The binder covered a largely helical surface of a MarR-family transcriptional regulator from Methanobrevibacter, where tyrosines and aliphatic side chains lie among charged residues and short loops.

Target sequence: MVKMGVGEEKDIFDEMSLILLMYNISQNGIKFARLKSKELTNIRECYYLLKIYYSERELSQEDICDIFCQSKGTVAKTLRKLEDKGYIERIINKDNRRKYILKLTKKGDELIPVLKREADHWHNAVGLAEVSEETMDVIRTVARKSYNLVNE

Starting nanobody (VHH): QVQLVESGGGLVQAGGSLRLSCAASGRILGTYDFGWFRRAPGKEREFVATIGPKRDYTFYTDSVKGRFTISRDHAKNTVSLQMNSLRPEDTAVYYCAALRPYSFGFSSASATYWGQGTRVTVSA

Every structure and effect on binding described here came from computation rather than experiment. Numbering is sequential along each chain and follows no antibody scheme. Each trial made its swaps in the parent sequence, meaning the best design up to that point.

## Trial 1: P53M, R100W

Swapping P53M in CDR2 and R100W in CDR3 gave a poorer predicted binder. The proline had rested against target Y53 and Y54, and the arginine had formed a salt bridge with target E133, which tryptophan cannot do. The variant could not be placed reliably, so its contacts were unknown.

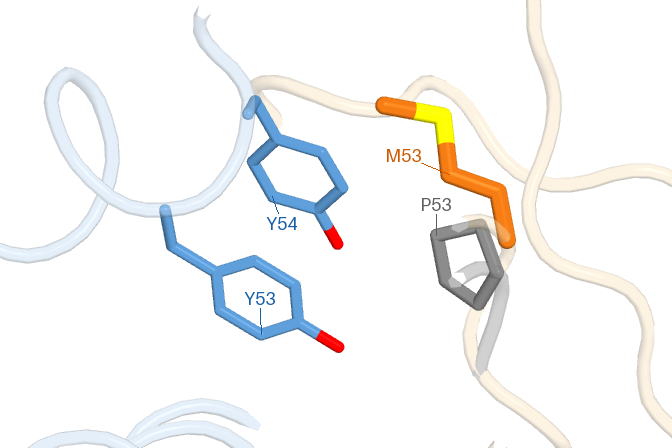
P53M beside target Y53 and Y54, with the old side chain gray, the new one orange and target residues blue. Throughout, dashed lines are the polar contacts of just the one model drawn; the text follows the consensus of the predictions, so the two can differ.

## Trial 2: D33K, R100K

The calculation disfavored D33K in CDR1 combined with R100K. Binder D33 had hydrogen-bonded to target Y54 and paired with target K116. No dependable pose emerged, but a lysine facing K116 plausibly turned attraction into repulsion. R100K kept its charge, and its share was unresolved.

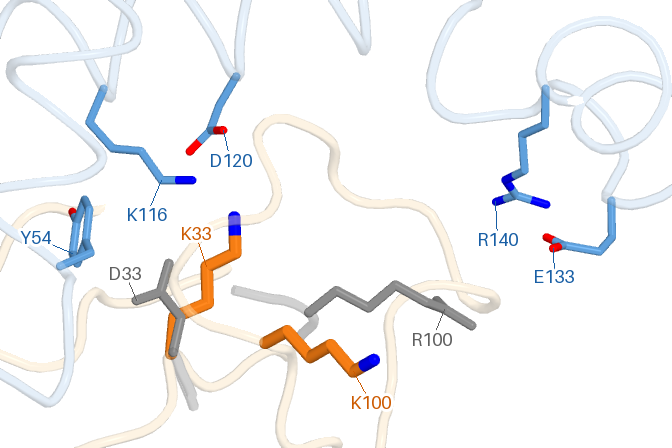
D33K and R100K with target Y54, K116, D120, E133 and R140.

## Trial 3: F59M, G105V, S107Y

With F59M in CDR2 and G105V and S107Y in CDR3, the predicted effect was negative. Binder F59 had lain against target P113 and K116, G105 had grazed the helix around target D120, and S107 had hydrogen-bonded to the backbone of target A129. Larger CDR3 residues may have crowded this surface, though there was no trustworthy model to check.

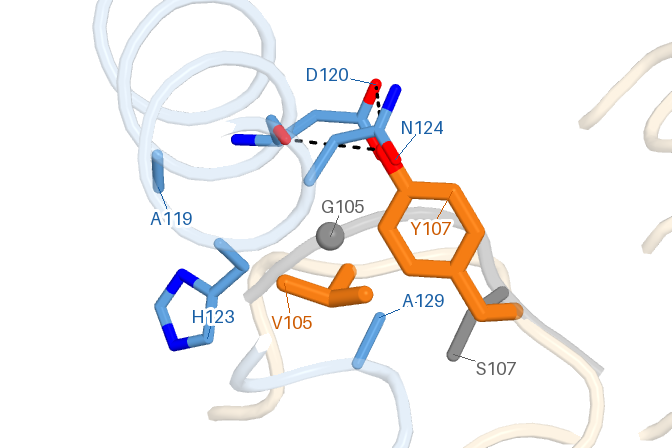
G105V and S107Y near target A119, D120, H123 and A129.

## Trial 4: D33Y, S107F

The variant carrying D33Y and S107F was predicted to bind worse. Its placement was uncertain. Tyrosine lacks the charge that paired binder D33 with target K116, and phenylalanine lacks the hydroxyl that linked binder S107 to target A129, so either loss could have mattered.

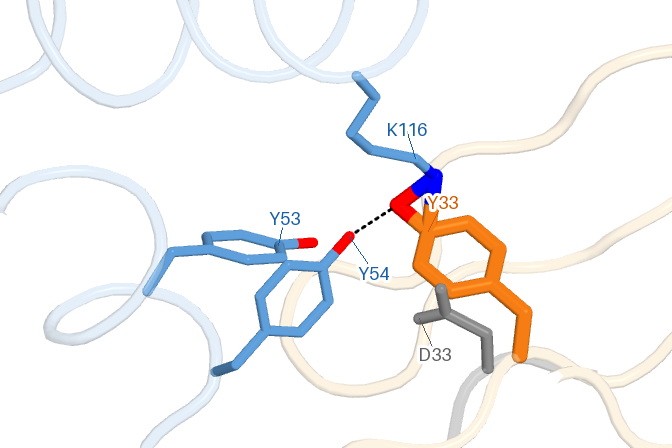
D33Y with target Y53, Y54 and K116.

## Trial 5: R55Y, Y57A, R100K

The CDR2 swaps R55Y and Y57A, made with R100K, were disfavored. Binder R55 had formed a salt bridge with target D109, while Y57 had covered target Y53, D109 and P113. Removing that charge and that ring probably weakened the hold of CDR2, although the new contacts could not be established.

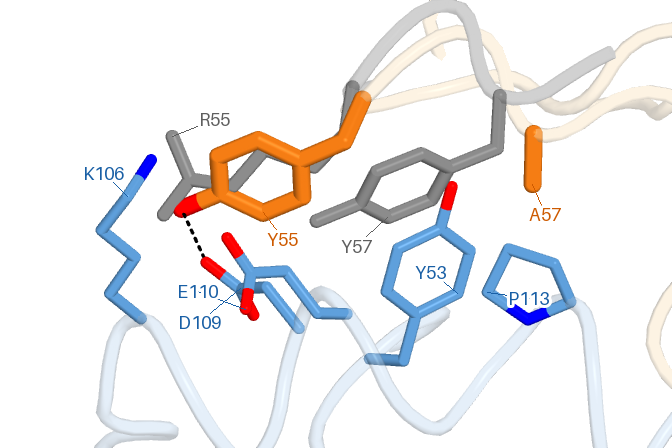
R55Y and Y57A near target Y53, D109 and P113.

## Trial 6: T31D, P53K

T31D in CDR1 together with P53K produced a poorer predicted binder, and the starting design remained the parent sequence. Binder T31 had touched target E56, which an aspartate might repel. Lysine also replaced the rigid proline beside target Y53 and Y54. Without a settled pose, neither explanation could be confirmed.

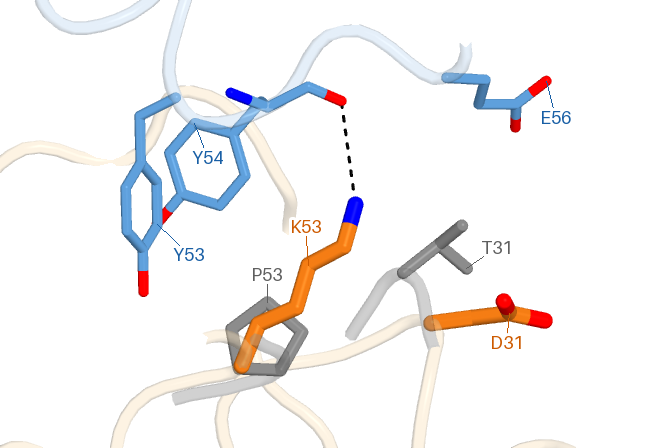
P53K and T31D with target Y53, Y54 and E56.

## Trial 7: I28T, A109N

Swapping I28T in CDR1 and A109N in CDR3 gave a better predicted binder, which became the parent sequence. Binder A109 had only brushed the target, whereas N109 hydrogen-bonded to the backbone of target L128 and V131 and leaned on M136. An amide suits exposed backbone because it both donates and accepts hydrogen bonds. Binder position 28 made no lasting contact in either form, so N109 seemed the likelier contributor, though it was not tested alone.

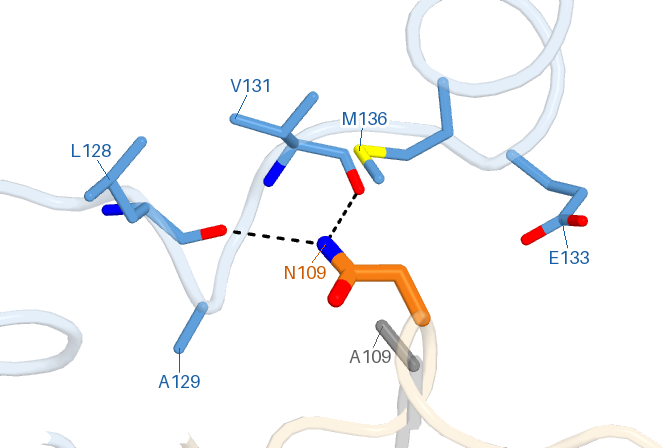
A109N among target L128, A129, V131, E133 and M136.

## Trial 8: R100E, Y102N, S103W

For the CDR3 swaps R100E, Y102N and S103W, the predicted effect was strongly negative. Binder R100 had paired with target E133 despite lying near target R140. Binder Y102 had packed against target L50 and K51, and the S103 backbone had bonded to target K116. The variant found no reliable pose; charge reversal, lost packing and added bulk were all possible causes.

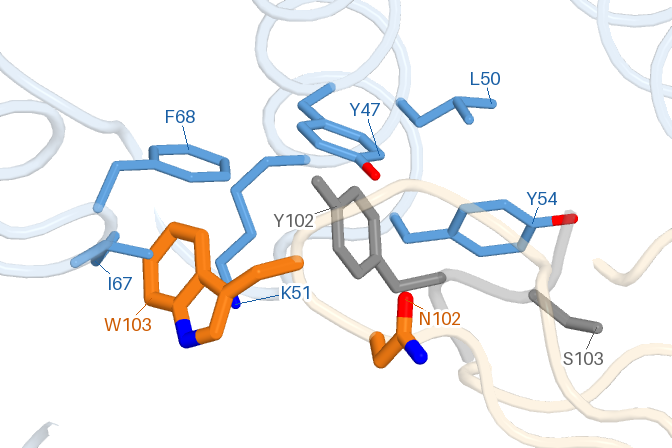
S103W and Y102N, laid onto the parent's pose, near target Y47, L50, K51 and Y54.

## Trial 9: Y102L, F104Y

Y102L and F104Y in CDR3 left predicted binding about the same, and the parent sequence was kept. Binder L102 retained the contact with target L50 but lost K51. Binder Y104 met target Y47, L50 and A119 as phenylalanine had, and also reached H123. Both sites appeared to tolerate swaps that preserved hydrophobic packing, although opposing effects could have cancelled.

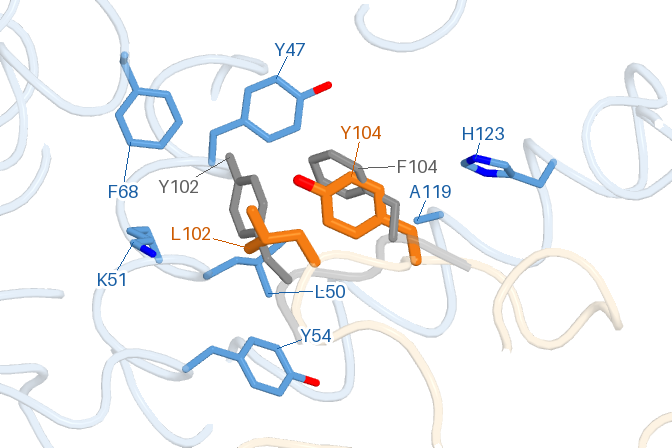
F104Y and Y102L with target Y47, L50, K51, A119 and H123.

## Trial 10: R100D, F104Y, F106Y

Combining R100D, F104Y and F106Y in CDR3 made a far poorer predicted binder, with no credible placement. Binder F106 had rested on target K116 and D120. Since F104Y had been tolerated in trial 9, suspicion fell on the added hydroxyl at binder position 106 and especially on an aspartate facing target E133.

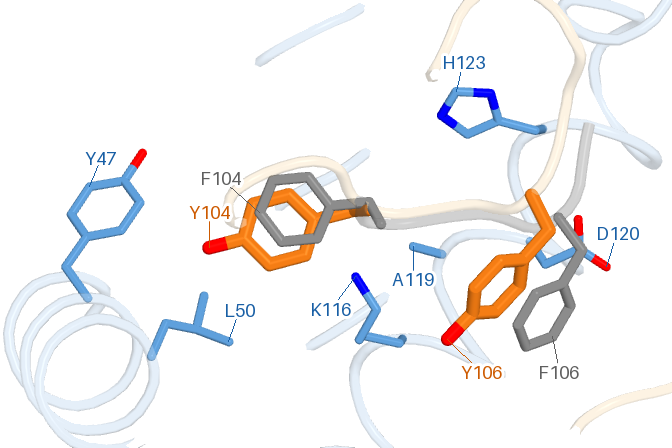
F104Y and F106Y near target Y47, L50, K116 and D120.

## Trial 11: Y57K, R100G, S107K

The calculation strongly disfavored Y57K, R100G and S107K together. Binder Y57 had hydrogen-bonded to target D109 and covered P113, while S107 had touched target A129. The new arrangement was undetermined, but the swaps removed both an aromatic ring and the charged partner of target E133.

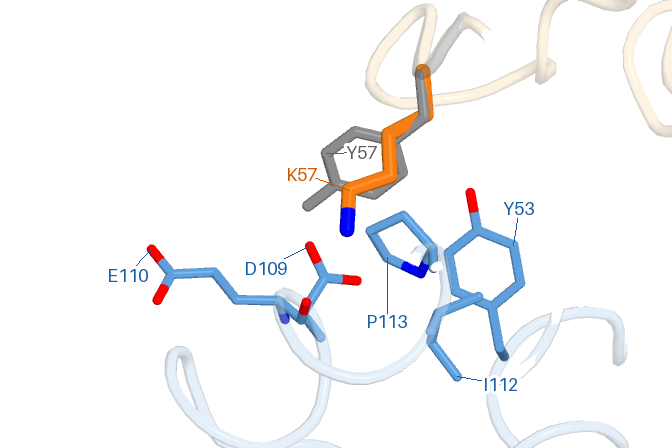
Y57K, laid onto the parent's pose, beside target Y53, D109 and P113.

## Trial 12: T31V, Y57R, N109R

With T31V, Y57R and N109R, the nanobody was predicted to bind far worse. The old residues had engaged target E56, target D109 and P113, and the backbone of target L128 and V131, respectively. Long, flexible arginines may have been poor substitutes for a flat ring and a compact amide, though the modelled complex was too uncertain to show this.

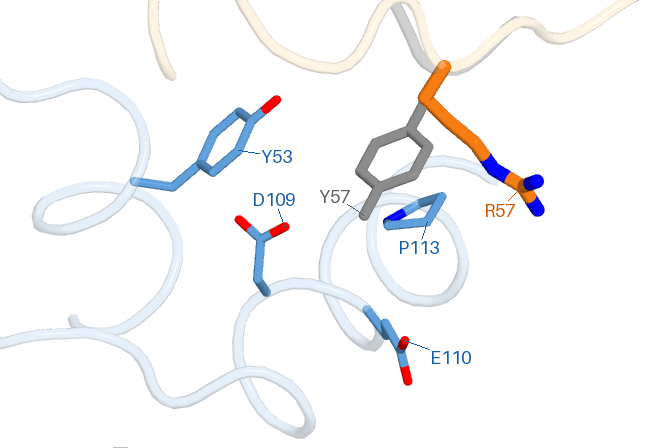
Y57R, laid onto the parent's pose, near target Y53, D109, E110 and P113.

## Trial 13: G52L, S108A

The calculation strongly favored G52L in CDR2 with S108A in CDR3, and both entered the parent sequence. Binder G52 had made no stable contact, whereas L52 packed against target Y53 and K116. Target Y53 also gained a hydrogen bond from the binder's P53 backbone and packing from R55. Binder position 108 had no persistent contact before or after. Leucine may therefore have filled a gap and settled CDR2, but the swaps were not separated.

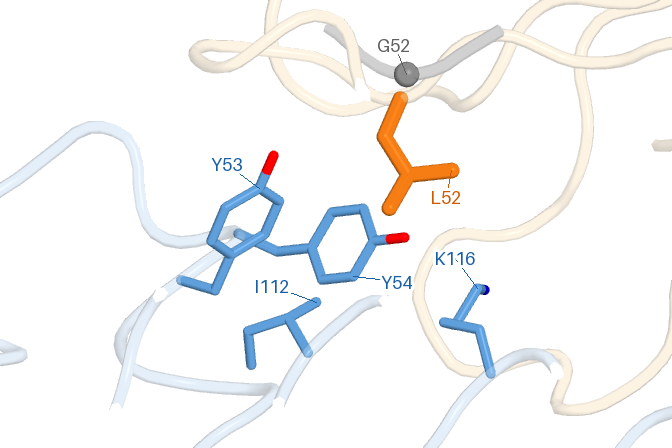
G52L with target Y53, Y54, I112 and K116.

## Trial 14: R55F, N109L

R55F with N109L had a negative predicted effect and was dropped. Binder F55 still touched target D109 but lost the salt bridge, which binder K54 took up. Several CDR2 contacts with target Y53 also disappeared. Binder L109 traded hydrogen bonds to the backbone of target L128, A129 and V131 for packing against V131, E133 and M136. Nonpolar contact apparently did not repay the polar losses.

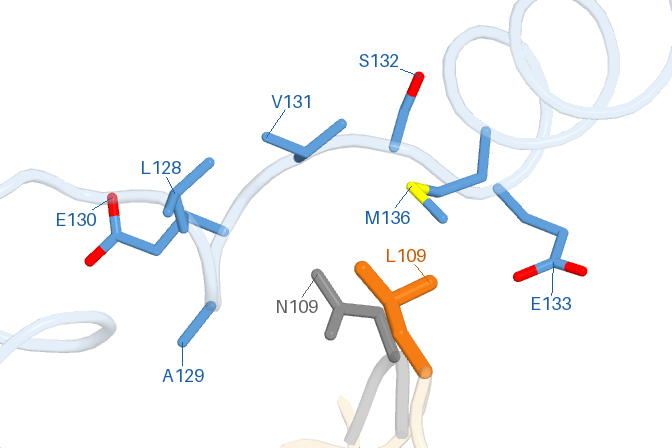
N109L among target L128, A129, V131, E133 and M136.

## Trial 15: K54N, N109M

K54N in CDR2 plus N109M yielded a poorer predicted binder, leaving the parent sequence unchanged. Binder N54 kept the hydrogen bond to the backbone of target Y53 but not that to S55. Binder M109 touched target S132 and made none of the asparagine's hydrogen bonds, while other CDR3 contacts shifted. This again suggested a role for the amide, without isolating it.

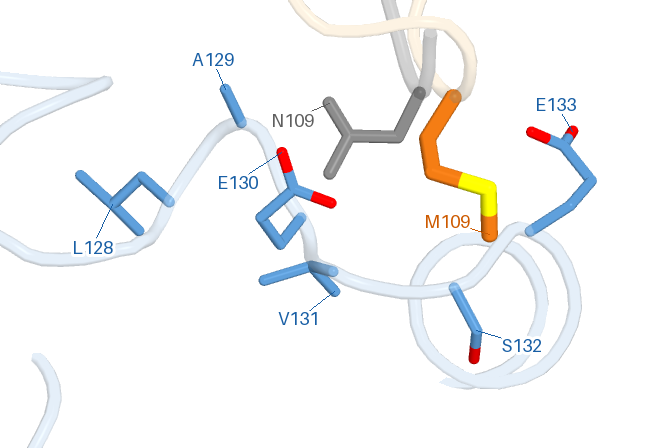
N109M near target L128, A129, V131 and S132.

## Trial 16: T31R, Y32R, Y102L

With T31R and Y32R in CDR1 and Y102L in CDR3, the design was predicted to bind better and became the parent sequence. Where binder T31 had touched target E56, R31 lay against target Y54 and hydrogen-bonded to the S55 backbone. Binder R32 only skimmed target Y54, and L102 kept its packing on target L50 and K51 without tyrosine's hydrogen bond. Elsewhere, binder K54 paired with target D109, while L52 lost its packing. Arginine's reach at position 31 may have helped, but the credit could not be divided.

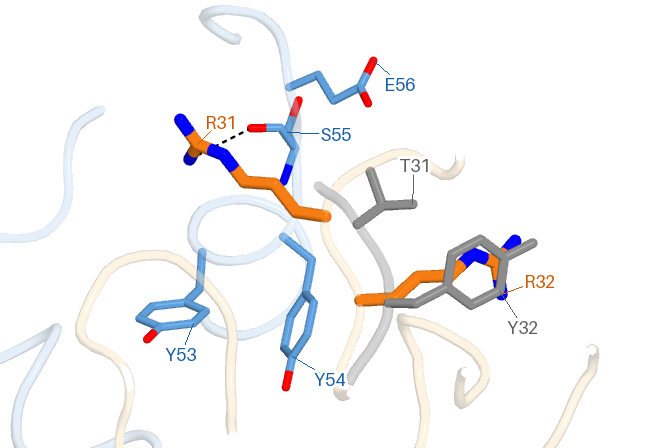
T31R and Y32R with target Y53, Y54, S55 and E56.

## The resulting design

The best design carried I28T, T31R, Y32R, G52L, Y102L, S108A and A109N, and was predicted to bind far better than the start.

Final sequence: QVQLVESGGGLVQAGGSLRLSCAASGRTLGRRDFGWFRRAPGKEREFVATILPKRDYTFYTDSVKGRFTISRDHAKNTVSLQMNSLRPEDTAVYYCAALRPLSFGFSANSATYWGQGTRVTVSA

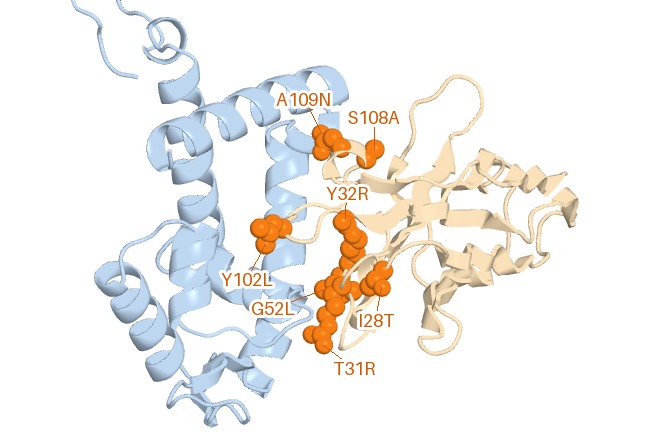
The whole final complex, with the target pale blue, the binder pale orange and side chains that differ from the start as orange spheres.

## What the predictions favored

The predictions favored covering target Y53 and Y54 with binder R31, D33 and P53. Leucine at binder position 52 accompanied the largest gain, although its direct contacts did not persist. Binder aromatics Y57, F59 and F106 lay along the target helix from D109 to D120. Positions 102 and 104 supplied hydrophobic packing around target L50, with leucine or tyrosine accepted at the first and phenylalanine or tyrosine at the second.

Around this core, favored designs matched charges: binder D33 with target K116, K54 and R55 with target D109, and R100 with target E133. They also offered a compact amide, binder N109, to the target backbone at L128, A129 and V131.

Combinations that reversed or removed those charges, stripped the ring from binder position 57, enlarged position 107 or replaced N109 were disfavored. These are the changes the predictions argue against, with the caution that each was tried only alongside other swaps.